# Fitting a nanobody to a phage head-tail connector protein

A helical surface that mixes oily and charged side chains poses a double problem: a binder must cover the nonpolar groups without cutting the charges off from water or a polar partner. The target here, a phage head-tail connector protein from Bacilli (possibly a single domain of it), presents such a surface, with aromatic and aliphatic residues among lysines and an arginine.

Target sequence: MNDIQLEKIKRRLGIDVEDKLEDKLIEDLVNDAESYFKALVGTAEIDKKYHFIIENVVYKLYGRKA

Starting nanobody: QVQLVESGGGLVQPGGSLRLSCAASGIISDIIGGGWYRQAPGKQRELVARSIDDSITEYADSVKGRFTISRDNDKSTVYLQMNSLKPEDTAVYYCNILGIRSGRLSLLYSWGQGTQVTVSS

The nanobody reaches the target through its loops CDR1, CDR2 and CDR3. Each variant is built from the best design so far and compared with it, and swaps are carried forward only when they improve on it. All structures and binding effects described here are predictions, not measurements.

## 1. G103A

The CDR3 swap G103A is predicted to leave binding about the same, and it is not kept. Glycine only grazes the target's R64, and alanine makes no lasting contact, so there appears to be little here to gain or lose.

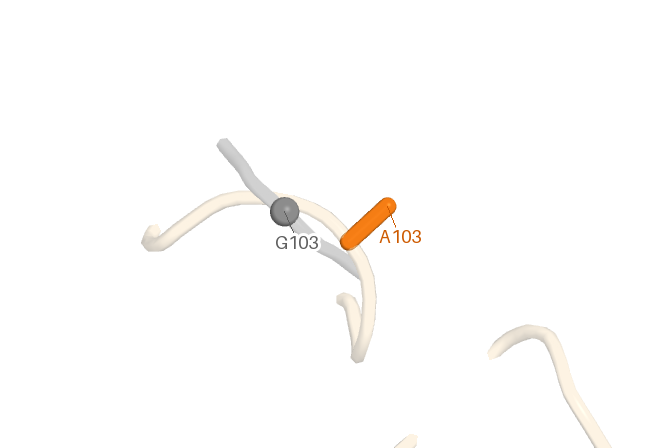
G103A, with no target residue near enough to draw; close-ups show the old side chain in gray, the new one in orange and target residues in blue. The close-ups each come from a single predicted structure, whose polar contacts are dashed; a bond that most other predictions lack is treated as absent in the text.

## 2. S102A

Next door, S102A also makes no appreciable difference to predicted binding, so serine stays. Its faint contact with target R64 disappears, as do the backbone hydrogen bond from binder R101 to that arginine and the contact of binder L98 with target F37. The design seems to tolerate these losses.

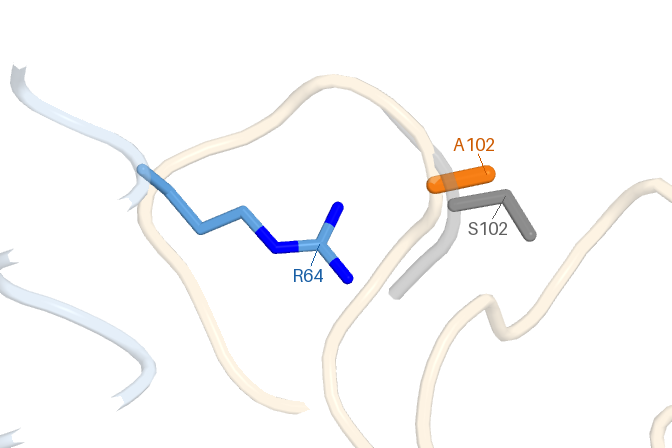
S102A beside the target's R64.

## 3. I32L

In CDR1, I32L is predicted to weaken binding and is dropped. Both isomers rest against target V57, but contacts shift elsewhere. Binder L98 leaves target F37, while binder I56 reaches target I53, and binder Y37 and D53 gain hydrogen bonds to the target's L40 backbone and N56, respectively. Moving the side chain's branch may alter how the nanobody sits, though these contacts do not explain the loss.

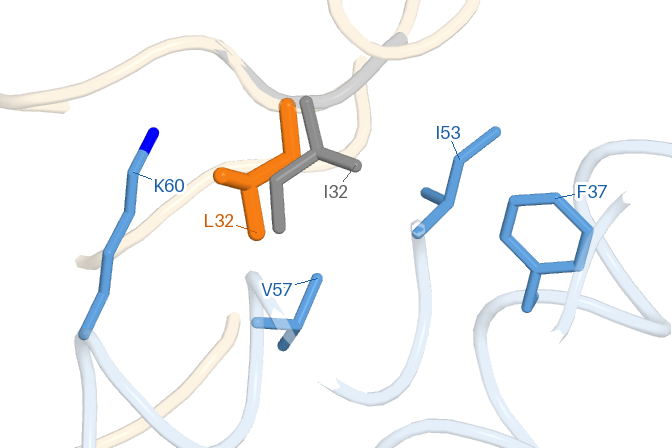
I32L among the target's F37, I53, V57 and K60.

## 4. G33Y and I56H

A variant combining G33Y in CDR1 with I56H in CDR2 is predicted to bind worse, and neither swap is kept. Beforehand, binder G33 lightly touches target L40, and binder I56 lies against target K49 and Y50. The variant cannot be placed reliably on the target, so its contacts are unknown. Crowding by tyrosine and the greater polarity of histidine are both plausible causes.

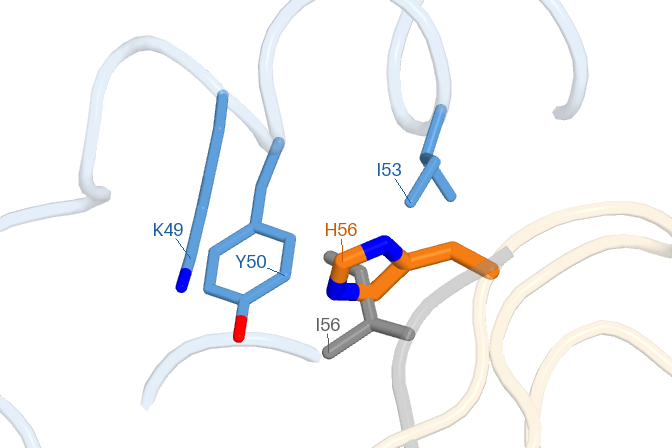
I56H with the target's K49, Y50 and I53.

## 5. G34R and I56E

Pairing G34R in CDR1 with I56E in CDR2 is predicted to weaken binding, so the starting design stands. Arginine replaces a glycine at the fringe of target L40, and glutamate replaces the hydrocarbon lying against target K49 and Y50. A carboxylate could in principle pair with that lysine, but no dependable arrangement of the complex emerges, and neither new charge can be blamed individually.

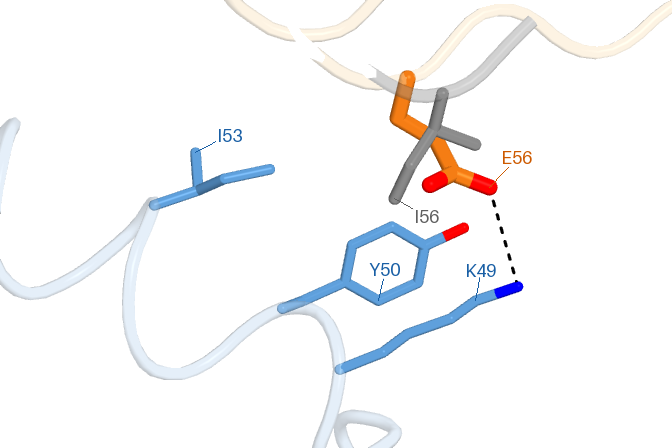
I56E with the target's K49, Y50 and I53.

## 6. Y109M

Predicted binding holds steady with the CDR3 swap Y109M, which is not adopted. Methionine covers target Y36, A39 and L40 as tyrosine does, but lacks the hydrogen bond to the A39 backbone. Meanwhile, the backbone of binder L107 gains one to target Y36. Nonpolar coverage may matter more here than the hydroxyl, although the new bond could be compensating.

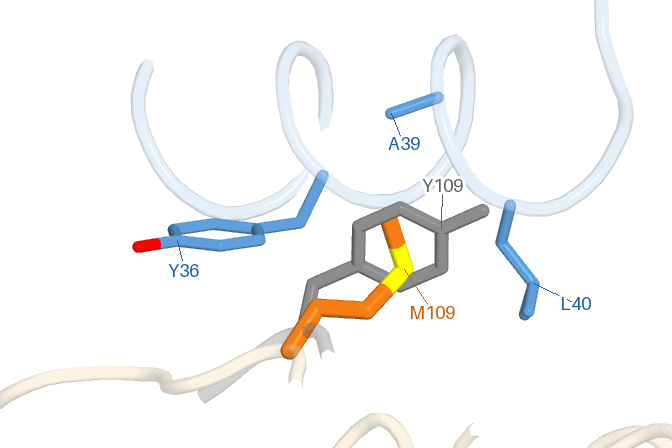
Y109M against the target's Y36, A39 and L40.

## 7. I56R and L107I

Together, I56R in CDR2 and L107I in CDR3 are predicted to weaken binding greatly, and both are discarded. Binder L107 ordinarily nestles among target A33, Y36, V57 and L61, where isoleucine, branching closer to the backbone, might fit poorly. Arginine at binder position 56 might also repel target K49. With no trustworthy placement for the variant, both ideas remain conjecture.

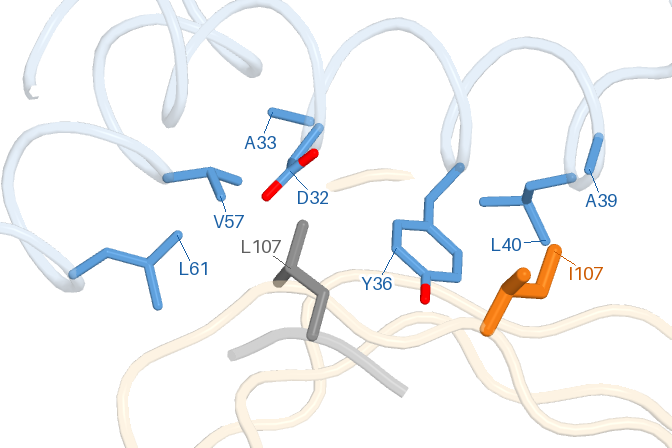
L107I laid onto the earlier design's pose, with target residues including A33, Y36, V57 and L61.

## 8. L107F

With L107F alone, the nanobody is predicted to bind worse, so leucine remains. The new complex is too uncertain to show contacts, but this time the effect belongs to a single swap. A reasonable inference is that the space between target A33, Y36, V57 and L61 suits leucine's shape better than a broad, rigid ring.

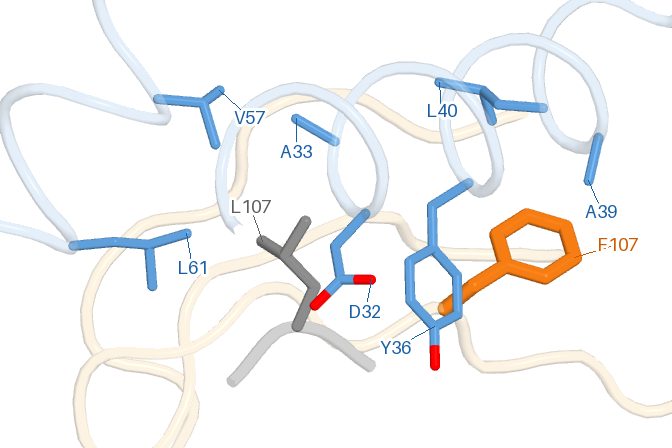
L107F superimposed on the earlier design's pose, with target residues including A33, Y36, V57 and L61.

## 9. I52L and R104G

The combination of I52L in CDR2 and R104G in CDR3 is predicted to strengthen binding, and it becomes the best design so far. Binder L52 keeps isoleucine's contacts with target F37 and Y50, gives up target I53, and reaches target L40 and V41. Binder G104 forms a backbone hydrogen bond to target R64, which the old arginine only brushed.

Elsewhere, binder D53 and I56 meet target F52, and binder E58 hydrogen-bonds to target Y50, while binder L98 loses target F37. Better nonpolar fit and the removal of a positive charge near target R64 could each help, but their shares cannot be separated.

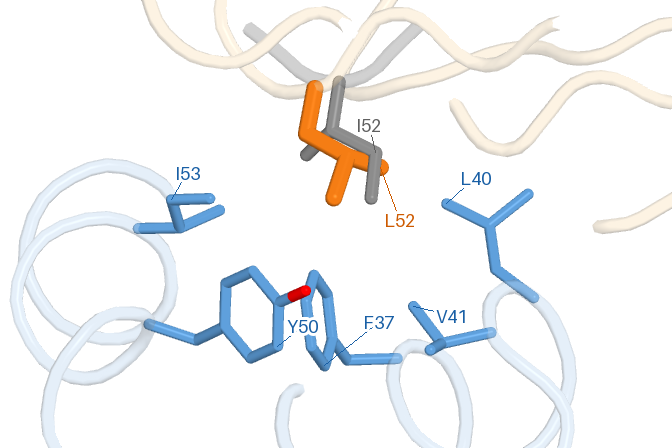
I52L among the target's F37, L40, V41, Y50 and I53.

## 10. L105S

The CDR3 variant L105S is predicted to bind better, and the swap is carried forward. Leucine lies against target R64 and K65, whereas serine keeps only the contact with R64. Reduced contact does not itself explain a gain. Perhaps a small polar residue suits these charged neighbours better than an oily one does.

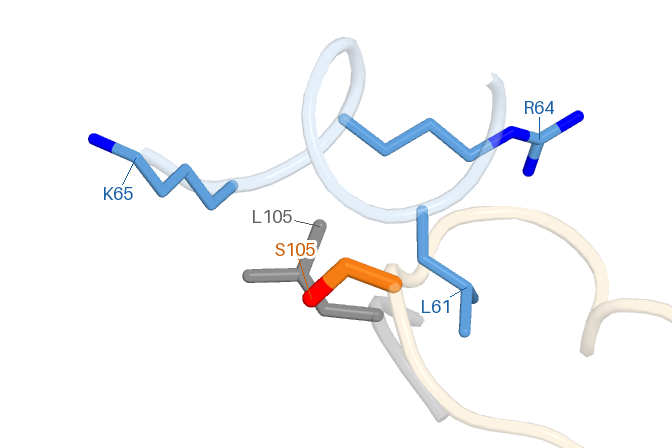
L105S near the target's L61, R64 and K65.

## 11. I100E

In the same loop, I100E is predicted to weaken binding sharply and is rejected. Isoleucine fits against target K60, L61 and R64. Glutamate trades that packing for a salt bridge to R64, while binder S29 loses its hydrogen bond and binder D30 its salt bridge to the same arginine. The new charge apparently displaces existing partners while also sacrificing nonpolar contact.

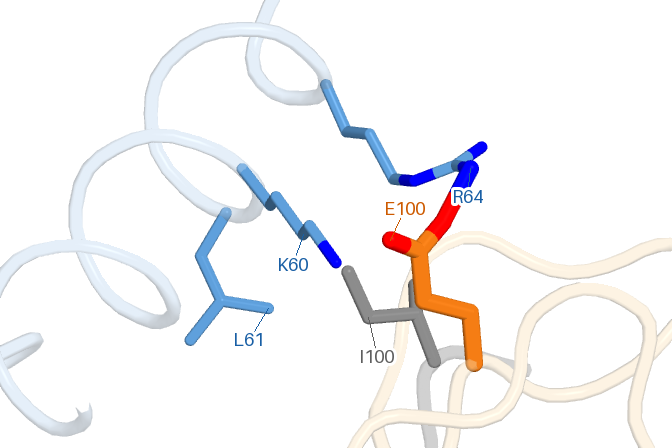
I100E with the target's K60, L61 and R64.

## 12. N96H and G104F

Making the CDR3 swaps N96H and G104F gives a variant predicted to bind worse, which is set aside. Binder position 96 stays at the margin of target L40 with either residue. Phenylalanine at binder position 104 loses the backbone hydrogen bond to target R64 and hardly touches it. Glycine may permit a backbone shape that favors this bond, though a cost from histidine cannot be excluded.

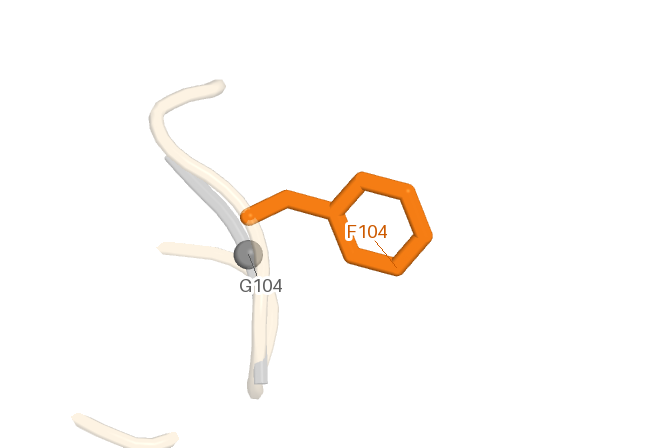
G104F, with no target residue close enough to appear.

## 13. D30N and I32S

When CDR1 carries D30N and I32S, the nanobody is predicted to bind far worse, and neither swap survives. Neutral asparagine gives up the salt bridge to target R64 and merely skims target K60. Serine scarcely reaches target V57, where isoleucine sat snugly. Binder D53 and I56 also lose target F52. Both the missing charge and the missing hydrocarbon may contribute.

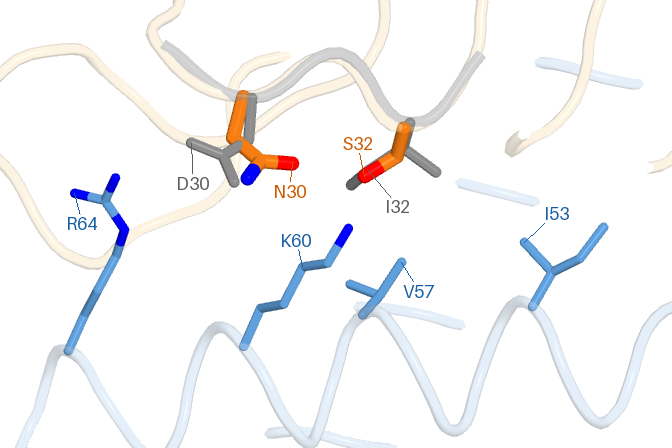
D30N and I32S with the target's I53, V57, K60 and R64.

## 14. G33L and L98Q

G33L in CDR1 plus L98Q in CDR3 is predicted to weaken binding severely, so both are dropped. The new leucine reaches target F37 and L40, and glutamine retains the contacts with target Y36 and L40. Among other shifts, binder L52 moves off target L40 and V41 onto I53, and binder D53 leaves target F52. The added bulk may displace binder L52, or the amide may sit poorly on a nonpolar patch.

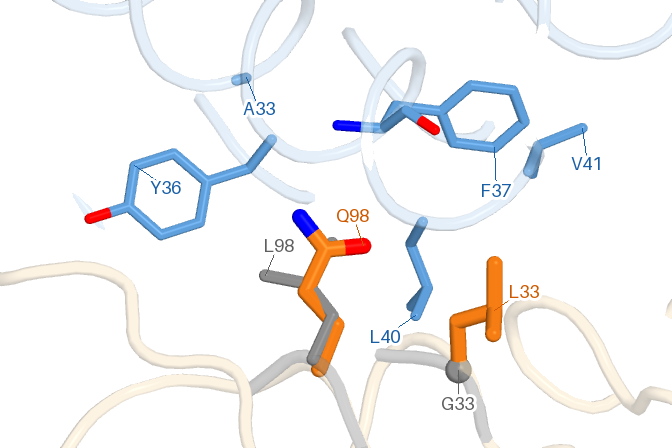
L98Q and G33L with the target's A33, Y36, F37, L40 and V41.

## 15. E58M and L98F

The variant with E58M in CDR2 and L98F in CDR3 is predicted to bind much worse and is not retained. Methionine loses glutamate's hydrogen bond to target Y50. Phenylalanine keeps leucine's contacts with target Y36 and L40 and adds F37. The lost bond, an oversized ring or both could be responsible; touching more of the target is no assurance of a better fit.

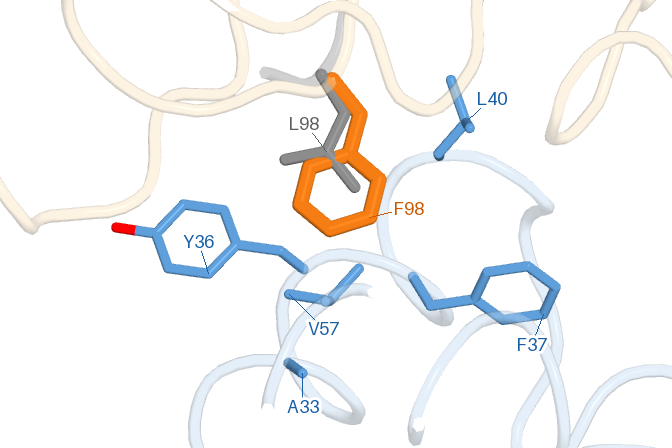
L98F among the target's A33, Y36, F37, L40 and V57.

## 16. S29G

The CDR1 swap S29G leaves predicted binding essentially unchanged, and serine is retained. Its hydrogen bond to target R64 vanishes, and glycine offers no stable contact in return. That bond seems dispensable, perhaps because the arginine has other partners.

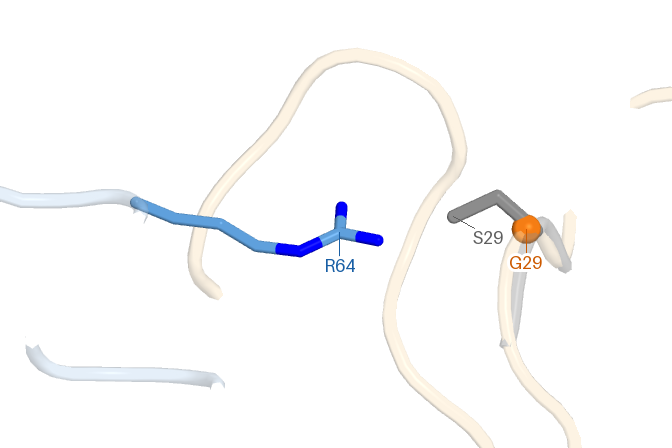
S29G beside the target's R64.

## 17. S102R and Y109F

Introducing S102R and Y109F into CDR3 is predicted to strengthen binding, and both swaps are kept. Binder position 102 has no persistent target contact before or after. Phenylalanine preserves the packing against target Y36, A39 and L40 without the hydrogen bond to the A39 backbone, suggesting, as Y109M does, that the hydroxyl is unnecessary. Binder E58 also gains a salt bridge to target K49. That may help, but the local contacts do not reveal which swap is responsible.

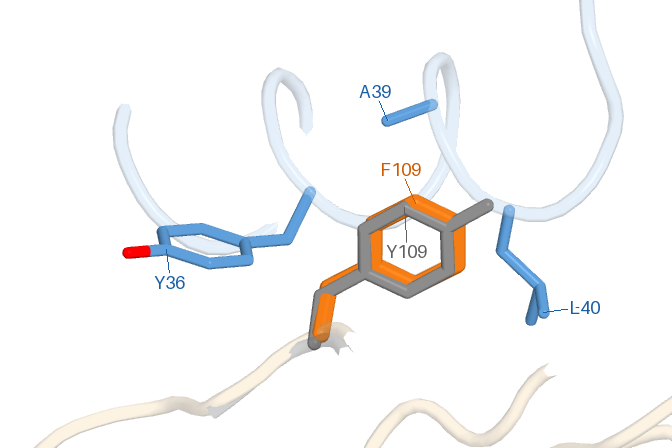
Y109F against the target's Y36, A39 and L40.

## The resulting design

The best design overall carries I52L, S102R, R104G, L105S and Y109F, and it is predicted to bind far better than the starting nanobody, with a confidently modelled interface.

Final sequence: QVQLVESGGGLVQPGGSLRLSCAASGIISDIIGGGWYRQAPGKQRELVARSLDDSITEYADSVKGRFTISRDNDKSTVYLQMNSLKPEDTAVYYCNILGIRRGGSSLLFSWGQGTQVTVSS

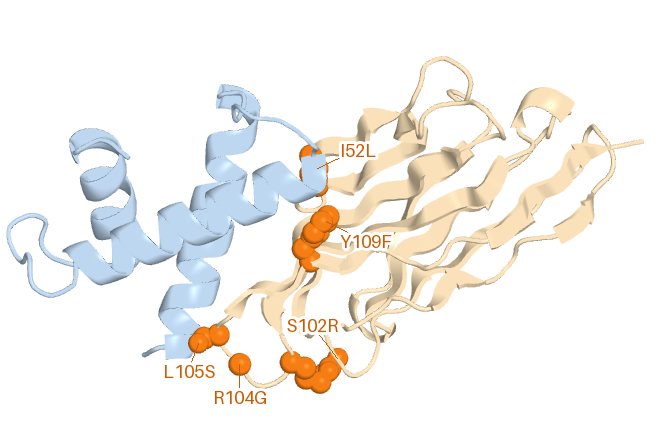
The whole final complex, with the target in pale blue, the binder in pale orange and side chains that differ from the start as orange spheres.

## What this target wants from a binder

The predictions favor a nonpolar core of well-matched shapes. Binder L52 covers target F37, L40, V41 and Y50, with binder I56 alongside on target Y50 and F52. Binder L98, L107 and F109 gather around target Y36, binder I32 meets target V57, and binder I100 lies against target K60, L61 and R64. Single swaps support isoleucine over leucine at binder position 32, isoleucine over glutamate at 100, and leucine over phenylalanine at 107. Position 109 is more permissive, accepting an aromatic ring or methionine.

Around that core, the predictions favor acidic partners for the target's basic residues: binder D30 for target R64, and binder E58 for target K49 as well as Y50. Near target R64 and K65, they favor small residues, binder G104 and S105, the latter hydrogen-bonding to K65 in the final model. Of these preferences, only serine at 105 is tested alone.

The predictions disfavor trading nonpolar contact for a charge that competes with an existing salt bridge. Less certainly, because the evidence comes from paired swaps, they also argue against bulk at binder G33, G34 and G104, polar or charged replacements for binder I56, and an amide or a ring in place of binder L98.